Biochemist: Our target is the Rorf147 protein, possibly just one domain of it, and the binder is a 69-residue minibinder.
Target sequence: MKQVRDMDYSSLFPEVDEKKTIANVKRFLSVELPRMERVSHQDITCLKSPVVSDLPKAPASDNKAETTIYRKLYAEQVVWRTSEAIDGCDHISQVLLKRLFADKSAIYDYQLMNELGYGNDRYYFYKNRACLQFADTYLLDDLHTYL
Starting binder: QGAARRIRRELRELRAELREAFEKLKAFLKNPKNRNYKELKSLFQMIEELTKRGKEVLKARRALWRAAQ

Modelled complex:
Amino acid sequence: MKQVRDMDYSSLFPEVDEKKTIANVKRFLSVELPRMERVSHQDITCLKSPVVSDLPKAPASDNKAETTIYRKLYAEQVVWRTSEAIDGCDHISQVLLKRLFADKSAIYDYQLMNELGYGNDRYYFYKNRACLQFADTYLLDDLHTYL
Amino acid sequence: QGAARRIRRELRELRAELREAFEKLKAFLKNPKNRNYKELKSLFQMIEELTKRGKEVLKARRALWRAAQ
């Protein structure tokens, strides 16, 4: 209990730059996720759980086919962990993230705002909070930017 | 309150471990002639186990959020 409280708390638990973190999440969900879906031949709305049994039984040195398999497995992990991170958010956040980024017929902000009956300030408060919750729940990378 | 901080810390630690495992996997993909099948299988097994633990922590966080409403 002694003097540990006097340590620079911000150096141990740095504050988050929320605007940049939200931007990182938006970029990840709009750019990287679709790219990983293409590489893995998976759709986030119709997933298969990644399993170790899909690994090659015997390694082949300098094998392009083997490298393609590992790239696919990596992309499958990204897609699956993204789905789990969305499911790990609260209900309103799940609705926003799925409708904006995960559904096959994703819609624009103004359309979703109208569907929810939210005014501008309320809508963006919840959207920003959803992005921050996603950053906290996504396990494979740290999407936060720190101050 | 204490439970929320513990959950946040656990998620950060799990994320760090998973990120490290994925960086090792990316390194193997970048240098395929040094690949060790046992190490690759071990990395994916570790990812699977850490993900399983992470799902339990996320489930606990959702329960806290529901209780706070």
How does the starting design sit?

Structural biologist: Two binder helices, joined by a short loop, lie against the target. On helix 1, F22 packs on the target's Y74, Q77 and L140, while R15 and R19 reach its 136–142 stretch. On helix 2, F44 covers L55, Y70 and L73, T51 meets R81, and R61 and R62 hydrogen-bond to the backbone at G88 and D87. Poses and affinities alike are predictions from modeled complexes of target and binder; nothing here is measured.

Biochemist: Take L11R with R15H, both on helix 1. L11 hardly reaches the target's L139, whereas R15 hydrogen-bonds to the backbone of D136 and Y138 and packs on L139, D141 and D142.

Structural biologist: The pair is expected to reduce affinity, so the starting design stays the incumbent. The variant's pose is too uncertain to read new contacts from. Losing R15's long, charged side chain beside D141 and D142 may contribute, but the two swaps aren't separated.

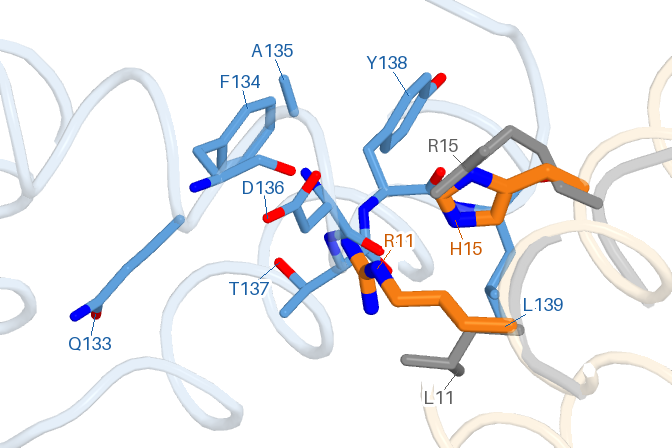
R15H and L11R, with the variant laid onto the earlier design's pose: old side chains gray, new ones orange, and target residues including D136, Y138 and L139 blue. Dashes in these pictures mark polar contacts in a single prediction; the description keeps to bonds found in a majority of the models.

Biochemist: Next, Y37V, at the start of helix 2. Y37 hydrogen-bonds to the backbone of the target's P56 and packs on P56 and P59.

Structural biologist: It scores level with the incumbent, so Y37 stays. V37 keeps only the packing on P59. Valine can't make the tyrosine's side-chain hydrogen bond, yet that costs nothing in the prediction, perhaps because the contact is marginal.

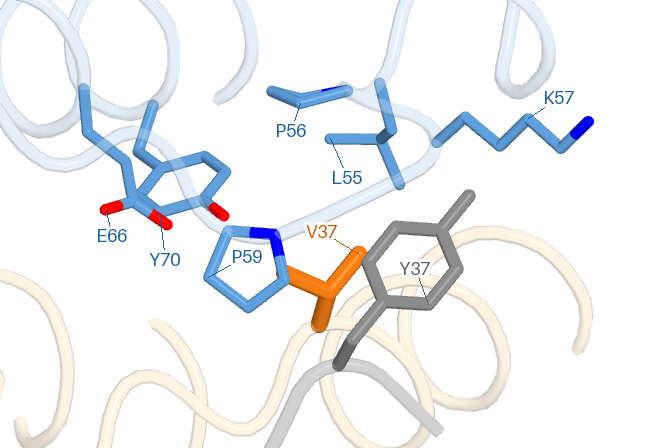
Y37V, with the target's P56, P59 and E66 among the residues drawn.

Biochemist: What about R9I on helix 1? R9 has no steady contact with the target.

Structural biologist: This variant scores above the incumbent, and I9 is carried forward. I9 now packs on the target's F13, a match of greasy side chains that plausibly helps. Elsewhere, R61 gains a hydrogen bond to T137 while T51 loses its bond to R81.

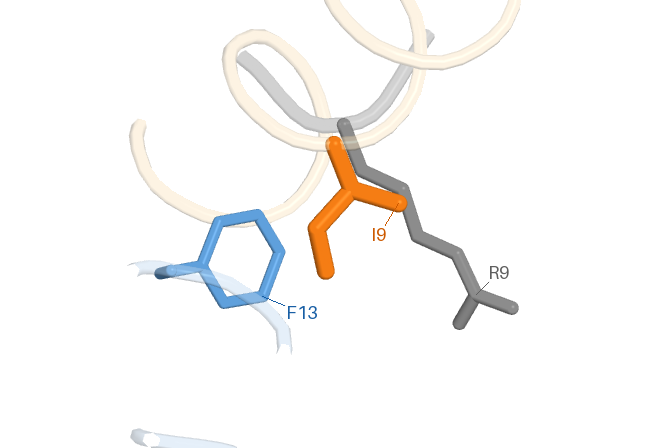
R9I, with the target's F13.

Biochemist: Now L40A on helix 2, where L40 packs on the target's Y70.

Structural biologist: The swap is expected to enhance affinity, and A40 joins I9 in the incumbent. The small alanine still touches Y70, and F28 on helix 1 now packs there too. Perhaps less bulk at 40 makes room for that aromatic contact.

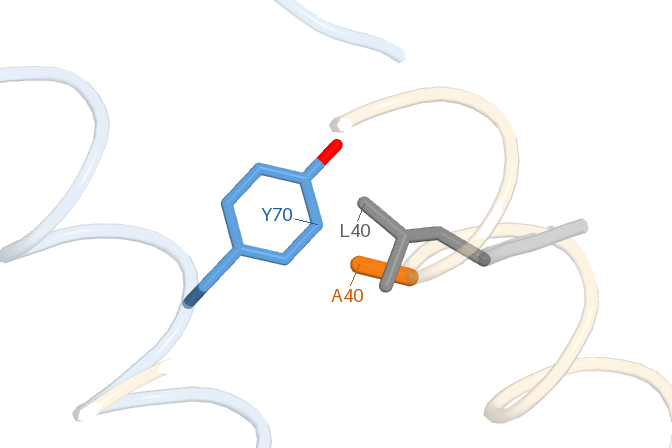
L40A, with the target's Y70.

Biochemist: Then F22W together with K26R, neighbors on helix 1. F22 packs on the target's Y74, Q77, V78 and L140; K26 packs on Y74.

Structural biologist: Together they score above the incumbent, and both are kept. W22 holds all that packing and adds a hydrogen bond to Y74. R26 hydrogen-bonds to Y74 and forms a salt bridge with D141. Both gains suit a surface that mixes aromatic and acidic groups, but the credit can't be divided between them.

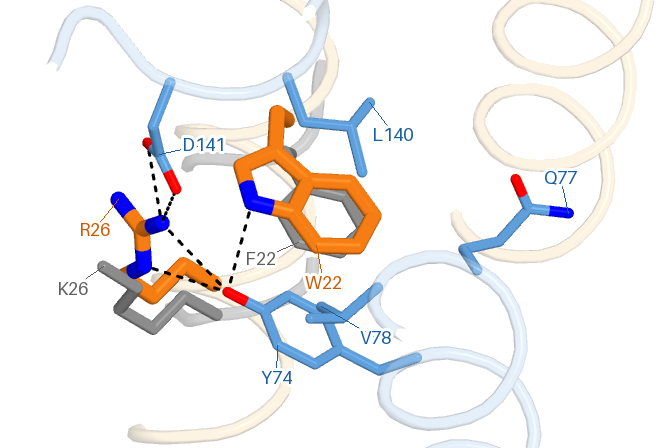
F22W and K26R, with the target's Y74, Q77, V78, L140 and D141.

Biochemist: T51S is a small change on helix 2. T51 hydrogen-bonds to the target's R81 and packs on R81 and L139.

Structural biologist: It is expected to enhance affinity, so S51 is carried forward. S51 keeps the hydroxyl and its bond to R81 but gives up L139. W22 gains a hydrogen bond to D141, while the binder's K55 loses its salt bridge with the target's E84. These mixed changes don't really explain the gain.

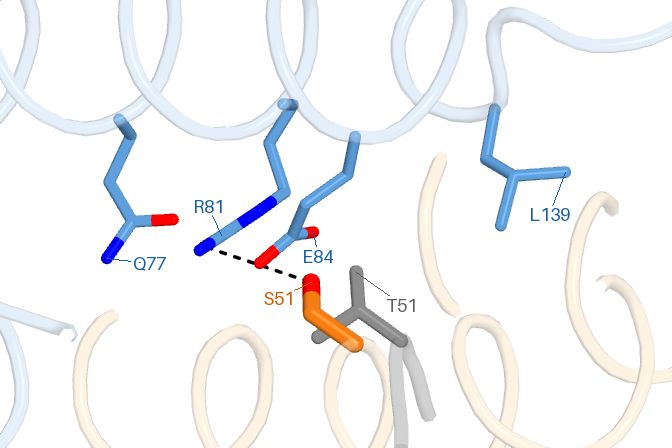
T51S, with the target's Q77, R81, E84 and L139.

Biochemist: Consider E48D plus L58G, both on helix 2. E48 packs on the target's V52 and pairs with R81; L58 packs on G88 and T137.

Structural biologist: This variant scores far below the incumbent, which is unchanged. D48 keeps the salt bridge but not V52, and G58 has no steady target contact. Glycine has no side chain to fill that spot, a likely part of the loss, though the double swap leaves the shares open.

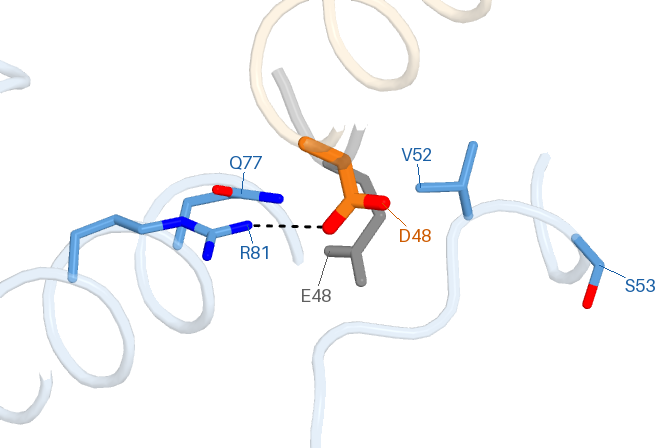
E48D, with the target's V52, S53, Q77 and R81.

Biochemist: And E48N alone, starting from the same E48 contacts with V52 and R81?

Structural biologist: Predicted affinity is about the same, and E48 stays. N48 hydrogen-bonds to the target's Q77 instead. Neutral asparagine can't form the salt bridge with R81, so that new polar contact may compensate.

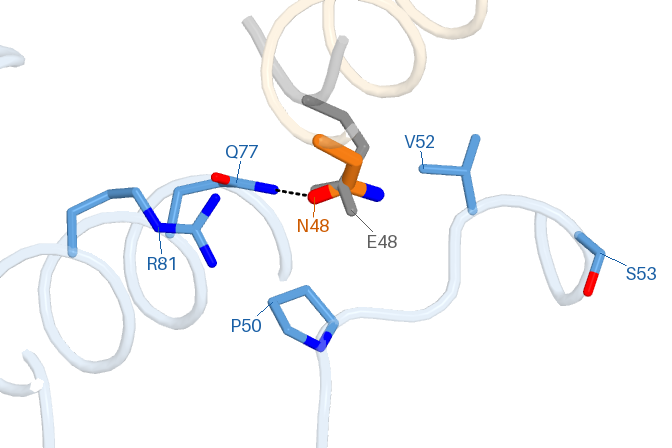
E48N, with the target's V52, Q77 and R81 among the residues drawn.

Biochemist: Let's pair W22Y with E48A. W22 hydrogen-bonds to the target's Y74 and D141 and packs on Y74, Q77, V78 and L140; E48 has the contacts we just described.

Structural biologist: The pair is expected to reduce affinity by a wide margin, so neither is kept. Y22 bonds to Q77 but loses V78 and both of tryptophan's hydrogen bonds. A48 has no charge for R81 and scarcely meets V52. R26 also loses its salt bridge with D141. Tyrosine's smaller ring may cover less here, but the swaps remain entangled.

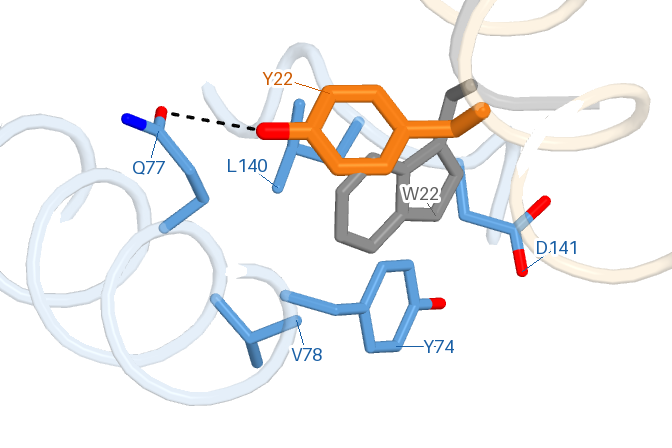
W22Y, with the target's Y74, Q77, V78, L140 and D141.

Biochemist: Next come A40L and L58H on helix 2. A40 touches the target's Y70, and L58 packs on G88 and T137.

Structural biologist: Another variant far below the incumbent, which stands. L40 still packs on Y70, and H58 keeps both its contacts while adding a hydrogen bond to the backbone of T137. Yet W22 loses D141 and F44 loses Y70. Local contacts at 58 don't explain the drop, and neither swap can be blamed alone.

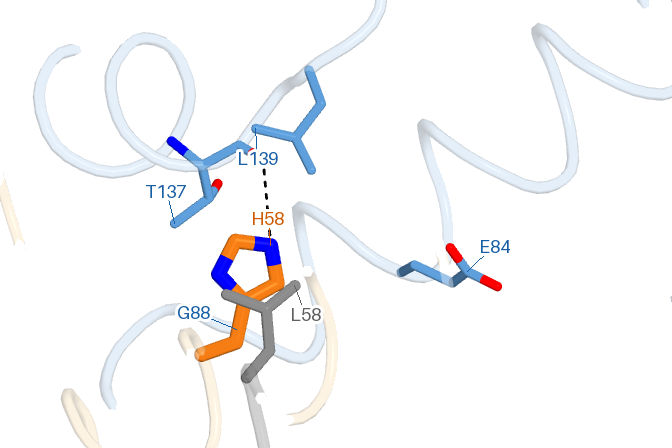
L58H, with the target's E84, G88, T137 and L139.

Biochemist: R61S, near the end of helix 2: R61 hydrogen-bonds to the backbone of the target's G88 and to T137.

Structural biologist: Scoring below the incumbent, it isn't adopted. S61 makes no steady target contact, probably because serine is too short to replace arginine's reach. R62 also loses the D87 backbone, and W65 loses C89 and D90.

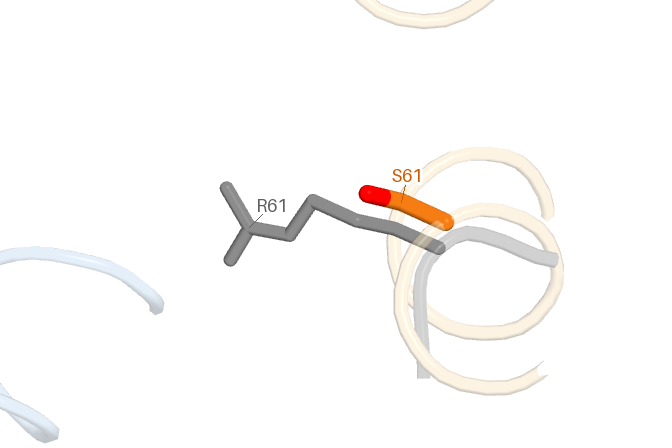
R61S, with the old binder laid onto the new pose; no target residue is close enough to be drawn.

Biochemist: Its neighbor, R62F? R62 hydrogen-bonds to the backbone of the target's D87 and packs on G88.

Structural biologist: That swap is expected to reduce affinity, and R62 remains. F62 finds no steady contact, and R61 loses both its hydrogen bonds. Phenylalanine can't supply the side-chain hydrogen bond that arginine makes, a plausible reason.

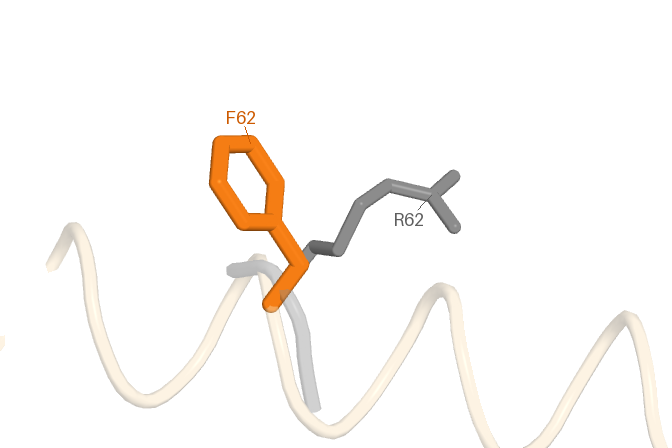
R62F, with the old binder laid onto the new pose; no target residue is close enough to be drawn.

Biochemist: K41R on helix 2 keeps the charge. K41 packs on the target's K57.

Structural biologist: There's no clear change in predicted affinity, so K41 stays. R41 packs on L55 and hydrogen-bonds to the backbone of P56. One set of contacts seems to stand in for the other.

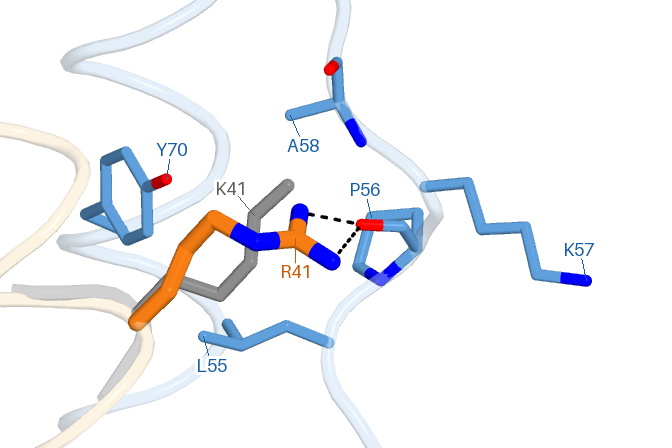
K41R, with the target's L55, P56 and K57 among the residues drawn.

Biochemist: R19Q, on helix 1, removes a charge. R19 hydrogen-bonds to the backbone of the target's Y138, L139 and D141 and packs on L140, D141 and D142.

Structural biologist: It scores about even with the incumbent and isn't carried forward. Q19 keeps only the packing on D141 and D142, while the binder's R5 and R8 pick up the target's Y9. Those distant contacts may offset the lost ones.

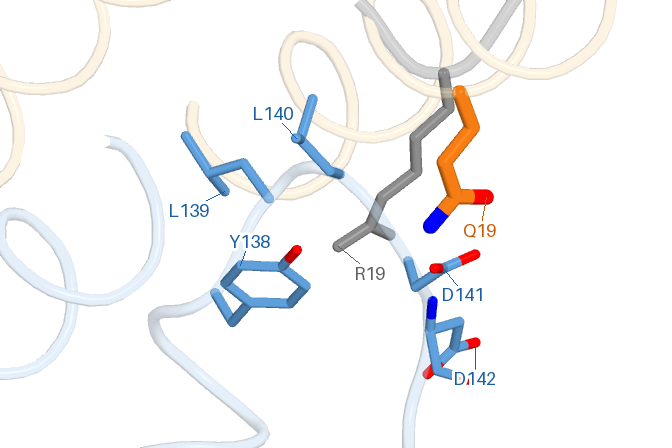
R19Q, with the target's Y138, L139, L140, D141 and D142.

Biochemist: R35Y, in the loop, comes with S51N on helix 2. R35 hydrogen-bonds to and packs on the target's N63; S51 does the same with R81.

Structural biologist: The combination scores far below the incumbent, so R35 and S51 stay. Y35 moves to E66 and Y70, while N51 packs on R81 without the hydrogen bond. W22 loses D141 too. Losing polar contacts may hurt, but the drop can't be assigned to either swap.

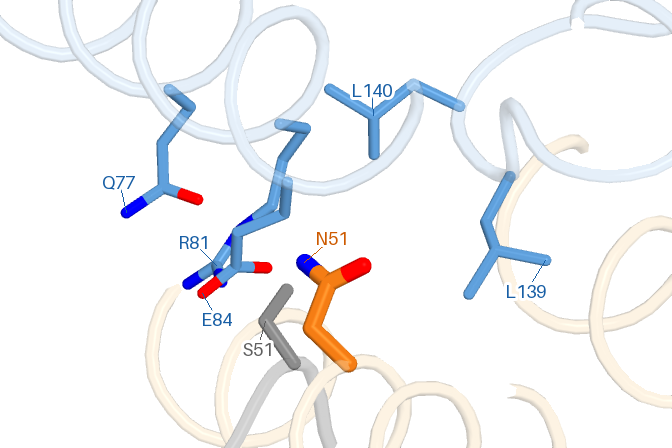
S51N, with the target's Q77, R81, E84, L139 and L140.

Biochemist: F44L trades an aromatic for a smaller greasy side chain. F44 packs on the target's Y70, L73, Y74 and Q77.

Structural biologist: Predicted affinity holds steady, and F44 is retained. L44 keeps Y70 and L73, and L25 now packs on Y74. A greasy side chain may be enough here without a ring.

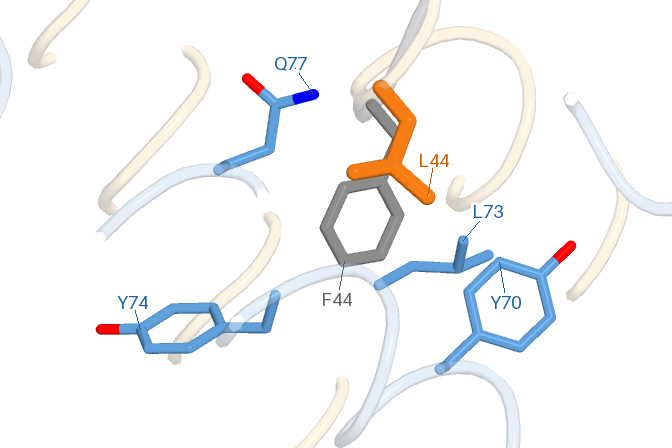
F44L, with the target's Y70, L73, Y74 and Q77.

Biochemist: R19K with R62F? R19 and R62 have the backbone hydrogen bonds already described.

Structural biologist: The pair is expected to reduce affinity, leaving the incumbent in place. The pose shifts, and neither K19 nor F62 makes steady target contact. R62F alone also scores below, so it may account for this; K19's own effect is unknown.

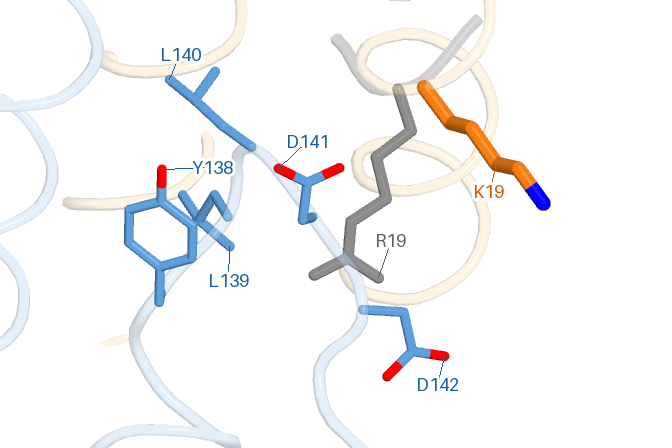
R19K, with the target's Y138, L139, L140, D141 and D142.

Biochemist: R26N, on helix 1: R26 hydrogen-bonds to the target's Y74 and forms a salt bridge with D141.

Structural biologist: Alone, this swap scores far below the incumbent, so R26 stays. N26 keeps Y74 but, being neutral, can't pair with D141. W22 loses its bond to D141 as well. The missing positive charge is the likeliest reason.

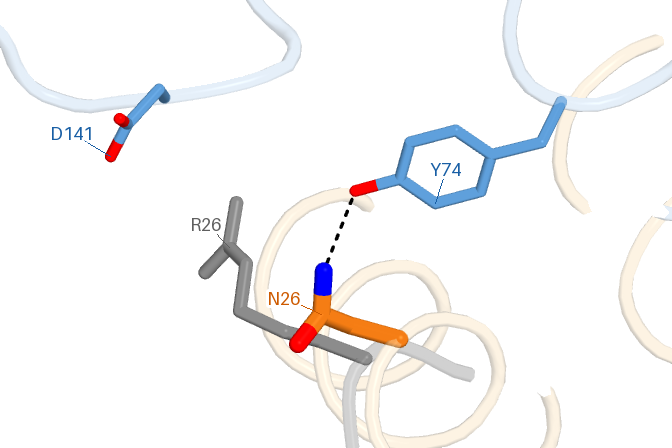
R26N, with the target's Y74 and D141.

Biochemist: And R26E with F28M? R26 has those same contacts, and F28 packs on the target's Y70.

Structural biologist: It is expected to reduce affinity, and neither swap is kept. E26 still meets Y74, but its negative charge should repel D141. M28 loses Y70. Either change could contribute.

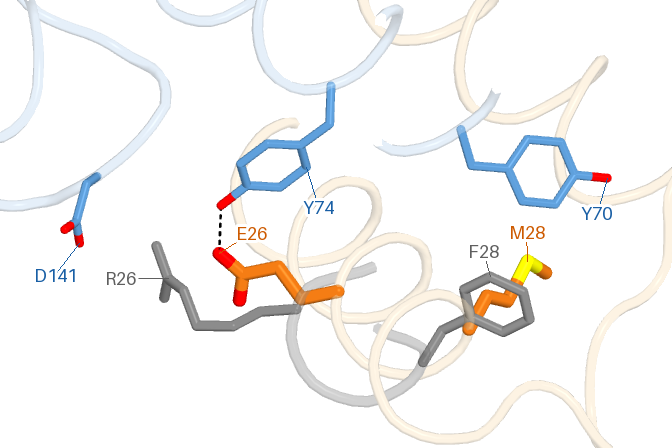
R26E and F28M, with the target's Y70, Y74 and D141.

Biochemist: So which design finishes best?

Structural biologist: The one carrying R9I, F22W, K26R, L40A and T51S, predicted to bind far better than the start.
Final binder: QGAARRIRIELRELRAELREAWEKLRAFLKNPKNRNYKEAKSLFQMIEELSKRGKEVLKARRALWRAAQ

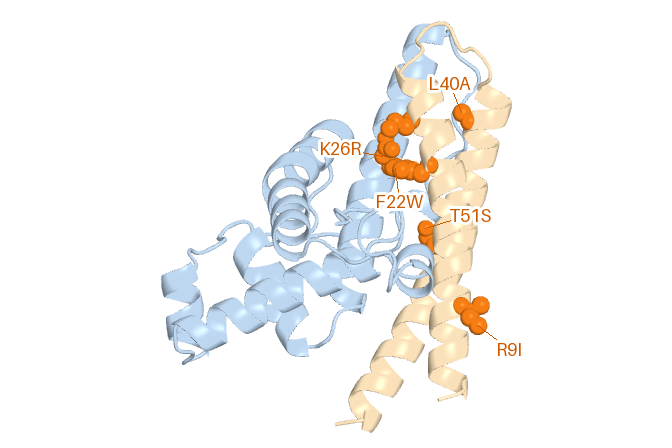
The whole final complex, with the target pale blue, the binder pale orange, and the side chains that differ from the start shown as orange spheres.

Biochemist: What does this target want from a binder?

Structural biologist: The predictions favor a positive charge at 26, facing D141: neutral asparagine alone costs a lot. At 22, they favor a broad aromatic that can also hydrogen-bond, though tryptophan was only ever tested alongside other swaps. Keep arginines at 61 and 62 for the 87–88 backbone. A greasy side chain at 9 helps near F13, and a small one at 40 suits Y70. Serine at 51 beats threonine.

Leucine looks preferable at 58, and arginine at 15, but those cautions rest on paired swaps. Positions 19, 37, 41, 44 and 48 each tolerate at least one substitution. Above all, avoid losing positive charge near D141 or trimming the arginines that reach the 87–88 backbone.